# An antibody Fv against general stress protein CsbD

A leucine at the start of a helix lies against the heavy-chain loops of the starting antibody Fv. It belongs to the target, general stress protein CsbD from Chitinophagaceae.

Target sequence: MTNENVKPATAPTPFKVKGDWSIQSDKLKAKFPTLTDDDLKFETGKEAELLGKVGKRLNKNLLETTAILEKEIY

Starting Fv: VH: QVQLVQSGAEVKKPGSSVKVSCKASGGTFRDYIISWVRQAPGQGLEWMGGIVRLIDLINYAQKFQGRVTITADESTSTAYMELSSLRSEDTAVYYCARADVSDHSYAMDVWGKGTTVTVSS VL: QSVLTQPPSVSAAPGQKVTISCSGSSSNIGGNSVSWYQQLPGTAPKLLIYDNNKRPSGIPDRFSGSKSGTSATLGITGLQTGDEADYYCGTDLGGNGVDQVFGGGTKLTVL

Co-folded model of the target and the binder:
Amino acid sequence: MTNENVKPATAPTPFKVKGDWSIQSDKLKAKFPTLTDDDLKFETGKEAELLGKVGKRLNKNLLETTAILEKEIY
Amino acid sequence: QVQLVQSGAEVKKPGSSVKVSCKASGGTFRDYIISWVRQAPGQGLEWMGGIVRLIDLINYAQKFQGRVTITADESTSTAYMELSSLRSEDTAVYYCARADVSDHSYAMDVWGKGTTVTVSS
Amino acid sequence: QSVLTQPPSVSAAPGQKVTISCSGSSSNIGGNSVSWYQQLPGTAPKLLIYDNNKRPSGIPDRFSGSKSGTSATLGITGLQTGDEADYYCGTDLGGNGVDQVFGGGTKLTVL
């Protein structure tokens, strides 16, 4: 079932990790308990690796994974 | 019905640069993962890098890091690959190919016809 | 040298069956979907198999794919002379669509 709160179709914005990643990664682990510390290991500029690891762990494609992370970070 | 149309063949001198274009028609360009794949004469396929405009994500194979620049212009649905400091070993056919961010498989299901780049003195 | 290993060549007679292997590791084939590409002489590659065993529209069912552990296999039955081509396996190293790798390729000869 589609989420009624899905953002309007607009020009895409770059996915970037914002804020305090240690806090944000803890929130992600709480909401998605199958995520590991290694899945959430992040260095600035390596968003592709993060998206790949999280998407694989959660069995989500790139579009879905980006939406999940944006919802929890932004 | 998606098609990828690539720019024409290039003859270049060592030390110069080449910029190859790949225009997509059909579909939603921002959802495409555009990869660049080269093939030297008699050799196999070699992935060089890729770009997806939806999230402004660009990645390069380690072998080409520092020499390749991949860009895209969503308004013209065109991706570009620029390879600098050309050597004779860069003589190859350069393909663009696409996958879709909404698939669980990132298989390259549409390919351009290739752009032959010849690097010679 | 590719991290995905394919035999350099295989051959079989028209009407026969052939398999082409693609060997990798837990970090590539073991954790990710496998695709197969056909490259006829003088042409661009064409997707034959995606997501381990699925065929795009227009690919006949005599082409099949499978994956077990860290290995994948392309099967071709009812071989035709038009199947003479190079065949490549591919997978995504990072699970993100922008970290792809190909096998070294296998030349199929139909004798």
């Amino acid at each position: 079932m589609t989420n009624e709160n899905v953002k309007p179709a607009t020009a895409p914005t770059p996915f970037k990790v914002k804020g305090d990643w240690s806090i944000q990664s803890d929130k992600l682990k709480a909401k998605f308990p199958t995520l590991t510390d290694d899945d959430l290991k992040f260095e600035t500029g390596k968003e592709a690796e993060l998206l790949g690891k999280v998407g694989k762990r959660l069995n989500k494609n790139l579009l879905e994974t980006t939406a999940i992370l944006e919802k929890e970070i932004y | 019905q998606v098609q990828l149309v690539q720019s024409g063949a290039e003859v270049k001198k060592p030390g110069s640069s080449v910029k190859v274009s790949c225009k997509a028609s059909g579909g939603t360009f921002r959802d495409y993962i555009i990869s660049w794949v080269r093939q030297a004469p008699g050799q196999g396929l070699e992935w060089m890098g890729g770009i997806v405009r939806l999230i402004d994500l660009i990645n390069y194979a380690q072998k080409f890091q520092g020499r390749v620049t991949i860009t895209a212009d969503e308004s013209t649905s065109t991706a570009y690959m620029e390879l600098s400091s050309l050597r004779s070993e860069d003589t190859a056919v350069y393909y663009c190919a696409r996958a879709d961010v909404s698939d669980h498989s990132y298989a390259m299901d549409v390919w351009g016809k290739g752009t032959t780049v010849t690097v010679s003195s | 040298q590719s991290v995905l290993t394919q035999p350099p060549s295989v051959s079989a007679a028209p009407g026969q069956k052939v398999t082409i292997s693609c060997s990798g590791s837990s970090s590539n084939i073991g954790g990710n979907s496998v695709s197969w590409y056909q490259q006829l002489p003088g042409t661009a590659p064409k997707l034959l198999i995606y997501d381990n065993n699925k065929r795009p529209s227009g690919i006949p069912d005599r082409f099949s794919g499978s994956k077990s552990g860290t290995s994948a296999t392309l099967g071709i039955t009812g071989l035709q002379t038009g199947d003479e081509a190079d065949y490549y396996c591919g997978t995504d190293l990072g699970g993100n669509g922008v970290d792809q790798v190909f096998g070294g390729g296998t030349k199929l000869t139909v004798l």

All structures and binding outcomes here are computed, and none has been checked by experiment. Binder residues carry H: (heavy chain) or L: (light chain), while target residues have no prefix. Numbering runs sequentially along each chain. Each variant is built on the best design so far, called the template, and only an improvement replaces it.

## The heavy-chain loops around Leu62 and Leu63

Variant 1. H:p.Leu54Tyr and H:p.Ile55Lys alter CDR-H2, where H:Leu54 rests on Pro12 and Leu63, and H:Ile55 on Leu62 and Thr66. How does this variant compare with the template?

Result: It probably underperforms the template by a wide margin. No reliable pose emerges. A bulky ring or a charge may suit this largely nonpolar patch poorly, but their effects cannot be separated.

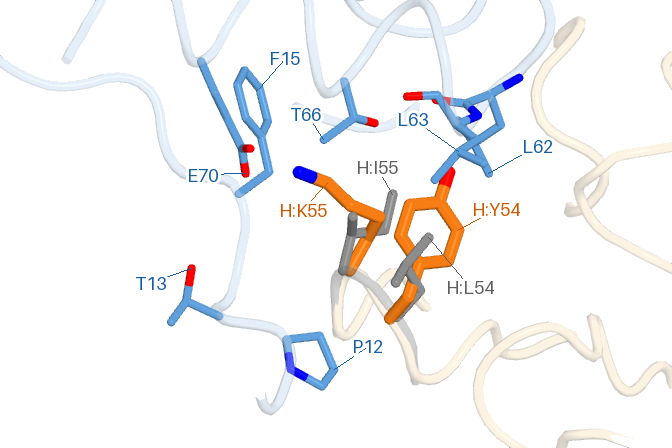
H:p.Leu54Tyr and H:p.Ile55Lys are laid onto the earlier pose near Pro12, Leu62, Leu63 and Thr66, with old side chains gray, new ones orange and target residues blue. Each close-up shows one of several predicted models, with close polar atoms joined by dashes; the text follows the consensus of the predictions, so the two can differ.

Variant 2. H:p.Leu54Ile reshapes the leucine on Pro12 and Leu63, and H:p.Asp103Lys reverses a CDR-H3 charge that grazes Asn61. Does predicted binding improve?

Result: No, predicted binding is on a par. H:Ile54 keeps Leu63 but loses Pro12, and H:Lys103 remains peripheral. H:Ile55 leaves Leu62 while L:Asn96 settles against Ala48, so gains and losses may cancel.

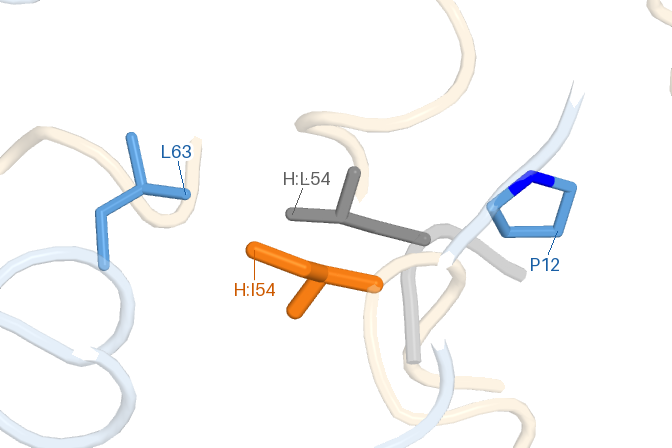
H:p.Leu54Ile is shown beside Pro12 and Leu63.

Variant 3. H:p.Val101Arg replaces a valine that lies against Leu62 and Leu63 and shares a backbone hydrogen bond with Leu63. Is this variant predicted to bind less well than the template?

Result: Yes, weaker binding is predicted. The variant cannot be placed with confidence, plausibly because a long, charged side chain fits badly against the leucines.

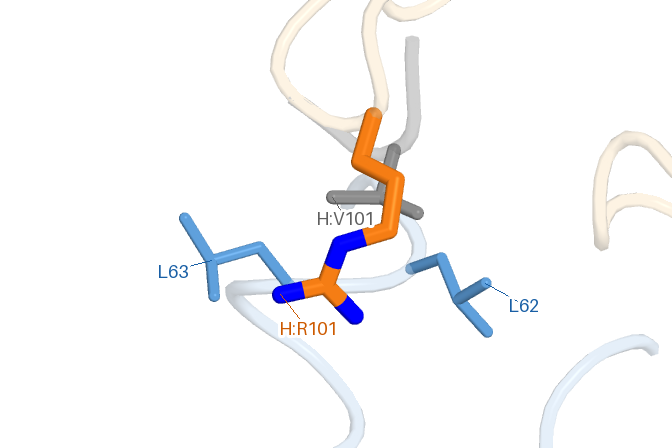
H:p.Val101Arg is shown beside Leu62 and Leu63.

Variant 4. H:p.Asp56Asn neutralises a residue resting on Pro14, and H:p.Ser102Gly trims one whose backbone hydrogen-bonds to Asn61. What is the binding outcome?

Result: Essentially unchanged binding is predicted. Both contacts persist, suggesting that they need neither the aspartate's charge nor the serine's hydroxyl.

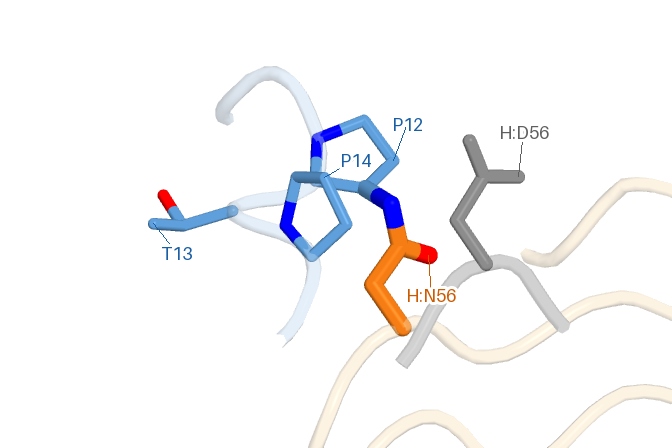
H:p.Asp56Asn is shown with Pro12, Thr13 and Pro14.

## The rim: Lys56, Asn61 and Pro12

Variant 5. H:p.Ser102Lys lengthens the serine bonded to Asn61, and L:p.Asn32Asp changes a CDR-L1 residue just within reach of Lys56. How does the pair fare against the template?

Result: It probably outperforms the template, and both edits are carried forward. H:Lys102 keeps the backbone bond and leans on Leu63. L:Asp32 forms a salt bridge with Lys56, the L:Gly31 backbone bonds to that lysine, and L:Asn96 rests on Ala48. Charge pairing, added nonpolar contact or both could explain the gain.

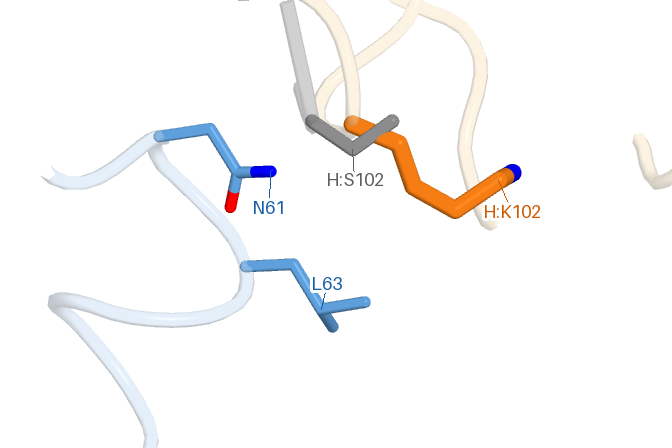
H:p.Ser102Lys is shown near Asn61 and Leu63, with the old binder laid onto the new pose.

Variant 6. L:p.Gly31Gln replaces the glycine bonded to Lys56, and L:p.Gly94Pro replaces a CDR-L3 glycine that skims Gly52, Lys53 and Lys56. Is computed binding better than the template's?

Result: No, predicted binding declines. L:Gln31 retains the backbone bond, L:Pro94 meets Glu49, and the pose shifts. Losing either glycine may restrict a useful loop shape.

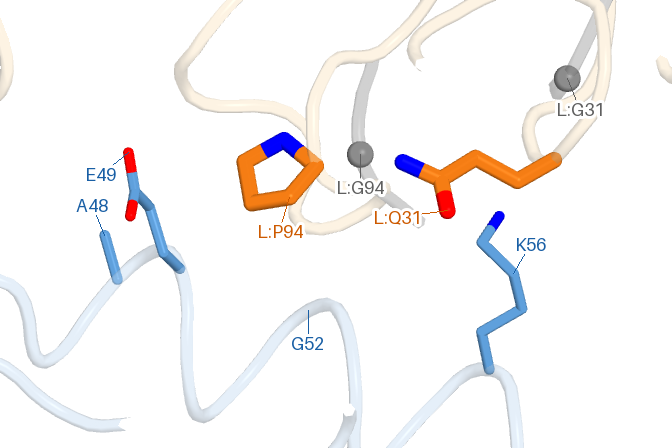
L:p.Gly31Gln and L:p.Gly94Pro are shown with Glu49, Gly52 and Lys56.

Variant 7. H:p.Arg53Leu removes a CDR-H2 charge in faint contact with Pro12. Is this variant expected to bind less well?

Result: No, better binding is expected, and the edit joins the template. H:Leu53 still only brushes Pro12, and H:Ile55 loses its contact with Thr66. The contacts do not explain the gain.

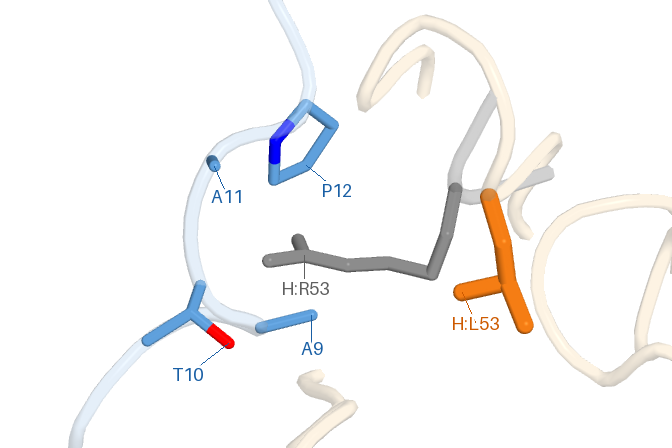
H:p.Arg53Leu is shown beside the stretch from Ala9 to Pro12.

Variant 8. H:p.Asp103Phe and L:p.Gly94Tyr put rings where the aspartate grazes Asn61 and the glycine skims Gly52, Lys53 and Lys56. How would you characterise the outcome?

Result: Computed binding is about the same. H:Phe103 hardly engages Asn61, while L:Tyr94 lies against Glu49 and Lys53. There is apparently room for a ring here, though the pair brings no net benefit.

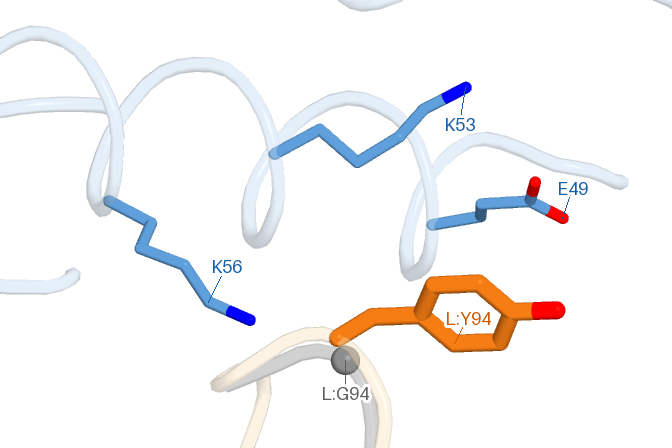
L:p.Gly94Tyr is shown with Glu49, Lys53 and Lys56.

Variant 9. L:p.Gly94Thr alone changes that same glycine near Gly52, Lys53 and Lys56. How does it measure up to the template?

Result: It probably falls far short. L:Thr94 makes only glancing contact with Gly52. Since tyrosine is tolerated in variant 8, size alone is an unlikely cause. Threonine, branched close to the backbone, may constrain the loop, as proline might.

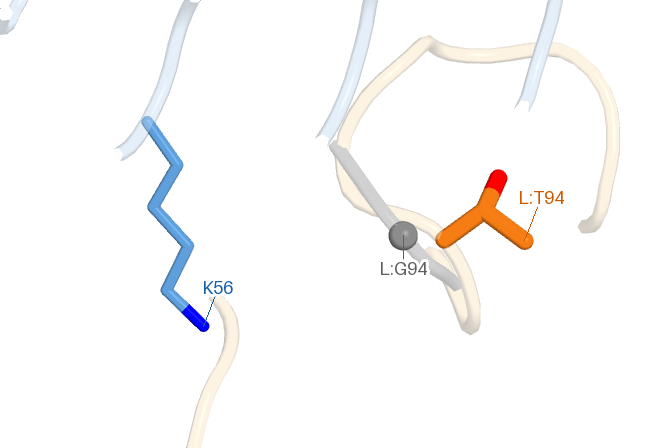
L:p.Gly94Thr is shown near Lys56.

Variant 10. H:p.His104Lys replaces a CDR-H3 histidine lying against Lys60 and Asn61. Does this improve predicted binding?

Result: No, modelled binding stays level. H:Lys104 keeps Lys60 and trades the Asn61 contact for a hydrogen bond to the Asn59 backbone, apparently an even exchange.

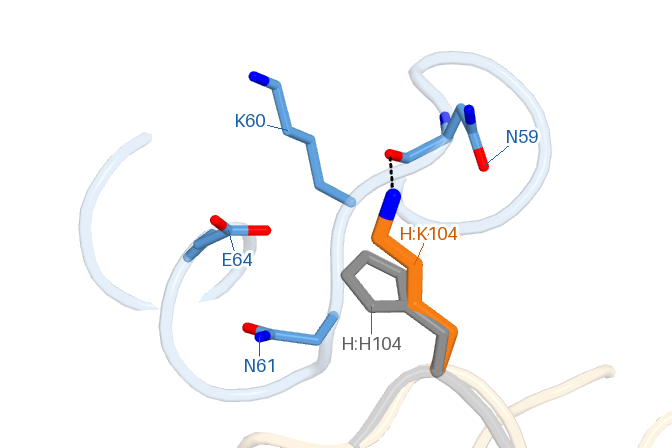
H:p.His104Lys is shown with Asn59, Lys60 and Asn61.

## The helix face from Glu47 to Lys56

Variant 11. H:p.Leu57Asn makes a CDR-H2 residue resting on Ala48 polar, and L:p.Val98Leu enlarges a CDR-L3 residue that scarcely reaches Ala48. Is a loss of binding expected?

Result: No, better binding is predicted, and both edits enter the template. H:Asn57 nestles against Glu47 and Ala48, hydrogen-bonding to their backbones and to the Glu47 side chain. L:Leu98 stays marginal. The pose shifts: H:Leu54 gains Thr66, H:Ile55 moves from Phe15 to Glu47 and Ala48, and L:Asn96 loses its bond to Ala48. An amide suits the exposed backbone groups at the start of a helix, which may explain the gain, although neither edit is tested alone.

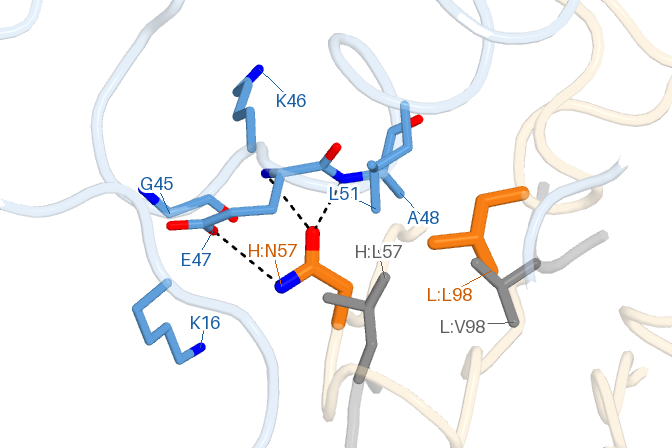
H:p.Leu57Asn and L:p.Val98Leu are shown around Lys46, Glu47, Ala48 and Leu51.

Variant 12. L:p.Asp32Asn removes the charge paired with Lys56, and L:p.Gly95Gln extends a glycine lightly touching Gly52 and Leu62. What happens to binding?

Result: Little change is predicted. The salt bridge goes, as does the H:Asn57 bond to the Glu47 side chain. However, L:Gln95 lies along Gly52 and Lys56, and L:Asn96 reaches Leu62 and regains its bond to the Ala48 backbone. These contacts may compensate.

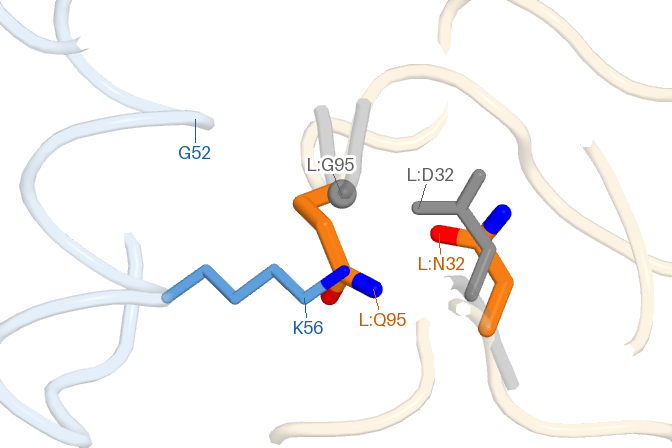
L:p.Asp32Asn and L:p.Gly95Gln are shown with Gly52 and Lys56.

Variant 13. H:p.Ile33Phe enlarges a CDR-H1 residue at the fringe of Leu62, and L:p.Asn96Phe enlarges one resting on Ala48. How does this binder compare with the template?

Result: It probably performs far worse. Both rings reach Leu62, and L:Phe96 also meets Leu51 and Gly52. Although H:Leu54 and H:His104 gain contacts, H:Leu54 loses Thr66, H:Ile55 loses Glu47, and H:Asn57 loses its bond to the Glu47 backbone. The added bulk may unseat CDR-H2.

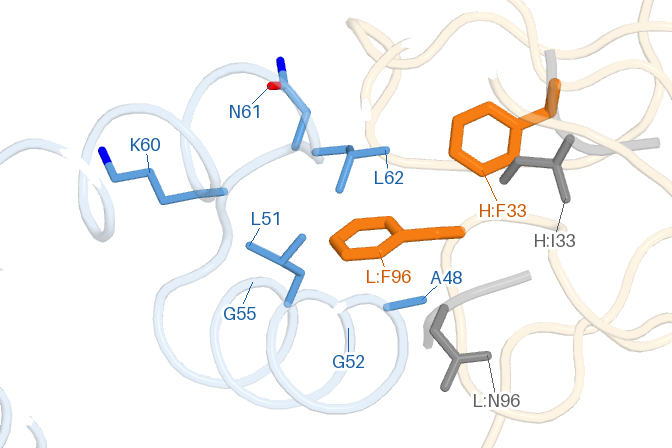
H:p.Ile33Phe and L:p.Asn96Phe are shown with Ala48, Leu51, Gly52 and Leu62.

Variant 14. L:p.Asn96Ala shortens the same asparagine on Ala48. Is modelled binding improved?

Result: No, predicted binding is comparable. L:Ala96 touches Ala48 and Leu62, and H:His104 gains Lys60, while H:Tyr106 loses its hydrogen bond to the Leu62 backbone. The asparagine's amide seems dispensable in this pose.

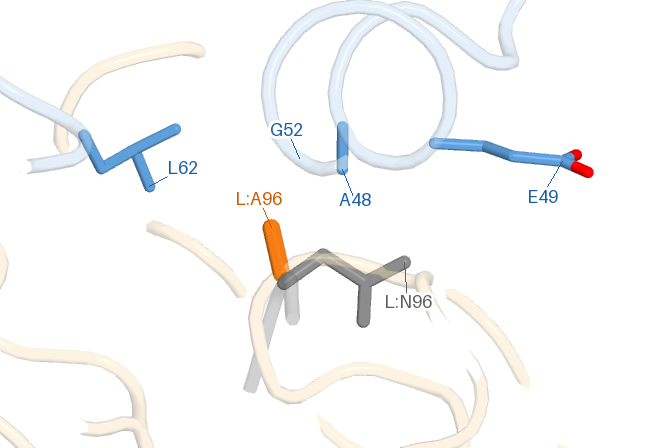
L:p.Asn96Ala is shown with Ala48, Gly52 and Leu62.

Variant 15. H:p.Ile55His puts a polar ring in place of the isoleucine seated on Glu47, Ala48 and Leu51. Is the variant predicted to bind the target less well?

Result: Yes, much weaker binding is predicted. In a shifted pose, H:His55 contacts Phe15, Leu51, Leu62 and Thr66, hydrogen-bonding to the threonine. H:Asn57 loses its bonds to Glu47, and H:Leu54 leaves Thr66. The new contacts apparently cannot repay that disruption.

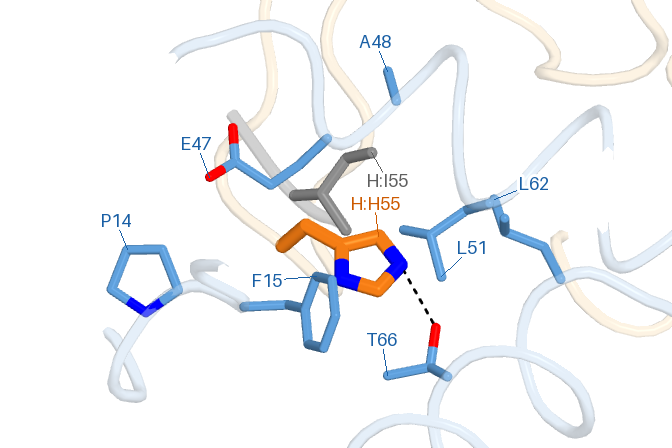
H:p.Ile55His is shown among Phe15, Glu47, Leu51, Leu62 and Thr66.

Variant 16. H:p.Ile55Val shortens the isoleucine on Glu47, Ala48 and Leu51, and L:p.Leu98Tyr enlarges the leucine grazing Ala48. What is the effect on binding?

Result: Greatly impaired binding is predicted. Both new residues rest on Ala48, but H:Val55 misses Glu47 and Leu51. The pose moves, H:Leu54 swaps Thr66 for Leu62, H:Val101 loses its backbone bond with Leu63, and L:Asn96 leaves Ala48. Underfilling by valine, crowding by tyrosine or both may be responsible.

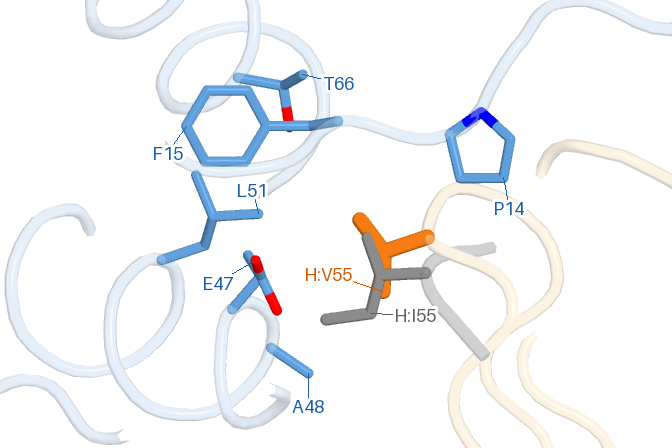
H:p.Ile55Val is shown with Phe15, Glu47, Ala48 and Leu51.

## The whole interface

The best design is variant 11, which carries H:p.Arg53Leu, H:p.Leu57Asn, H:p.Ser102Lys, L:p.Asn32Asp and L:p.Val98Leu. It is predicted to bind far better than the starting Fv, with moderate confidence in the modelled interface.

Final Fv: VH: QVQLVQSGAEVKKPGSSVKVSCKASGGTFRDYIISWVRQAPGQGLEWMGGIVLLIDNINYAQKFQGRVTITADESTSTAYMELSSLRSEDTAVYYCARADVKDHSYAMDVWGKGTTVTVSS VL: QSVLTQPPSVSAAPGQKVTISCSGSSSNIGGDSVSWYQQLPGTAPKLLIYDNNKRPSGIPDRFSGSKSGTSATLGITGLQTGDEADYYCGTDLGGNGLDQVFGGGTKLTVL

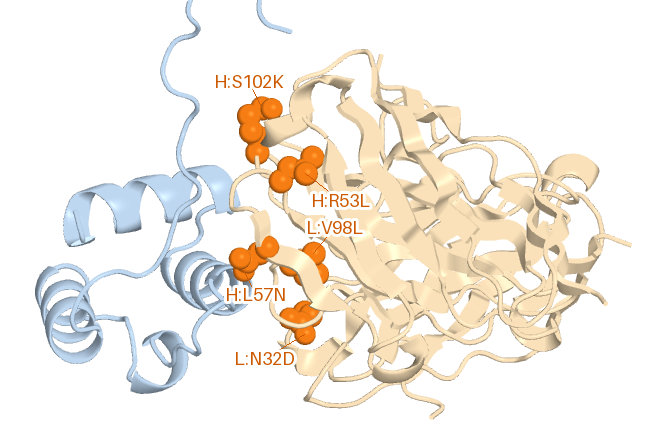
The final complex is shown with the target pale blue, the binder pale orange and the side chains that differ from the start as orange spheres.

The predictions favor a nonpolar centre. H:Leu54 covers Leu63 and Thr66, H:Ile55 sits on Glu47, Ala48 and Leu51, and H:Val101 and H:Tyr106 hold the Leu62 region through packing and hydrogen bonds to its backbone. Isoleucine appears acceptable in place of H:Leu54, whereas every variant replacing H:Ile55 fares far worse, though only histidine is tested alone.

Around that centre, the favored combination has an amide at H:57 for Glu47 and Ala48, a lysine at H:102 reaching Leu63, and a partner for Lys56. L:Asp32 supplies that partner, although glutamine at L:95 may substitute. Leucine is preferred to arginine at H:53, while H:103 and H:104 tolerate the changes tried.

The predictions argue against arginine at H:101, threonine at L:94, and paired phenylalanines at H:33 and L:96. Extra contacts seem a poor trade when they pull CDR-H2 away from Glu47.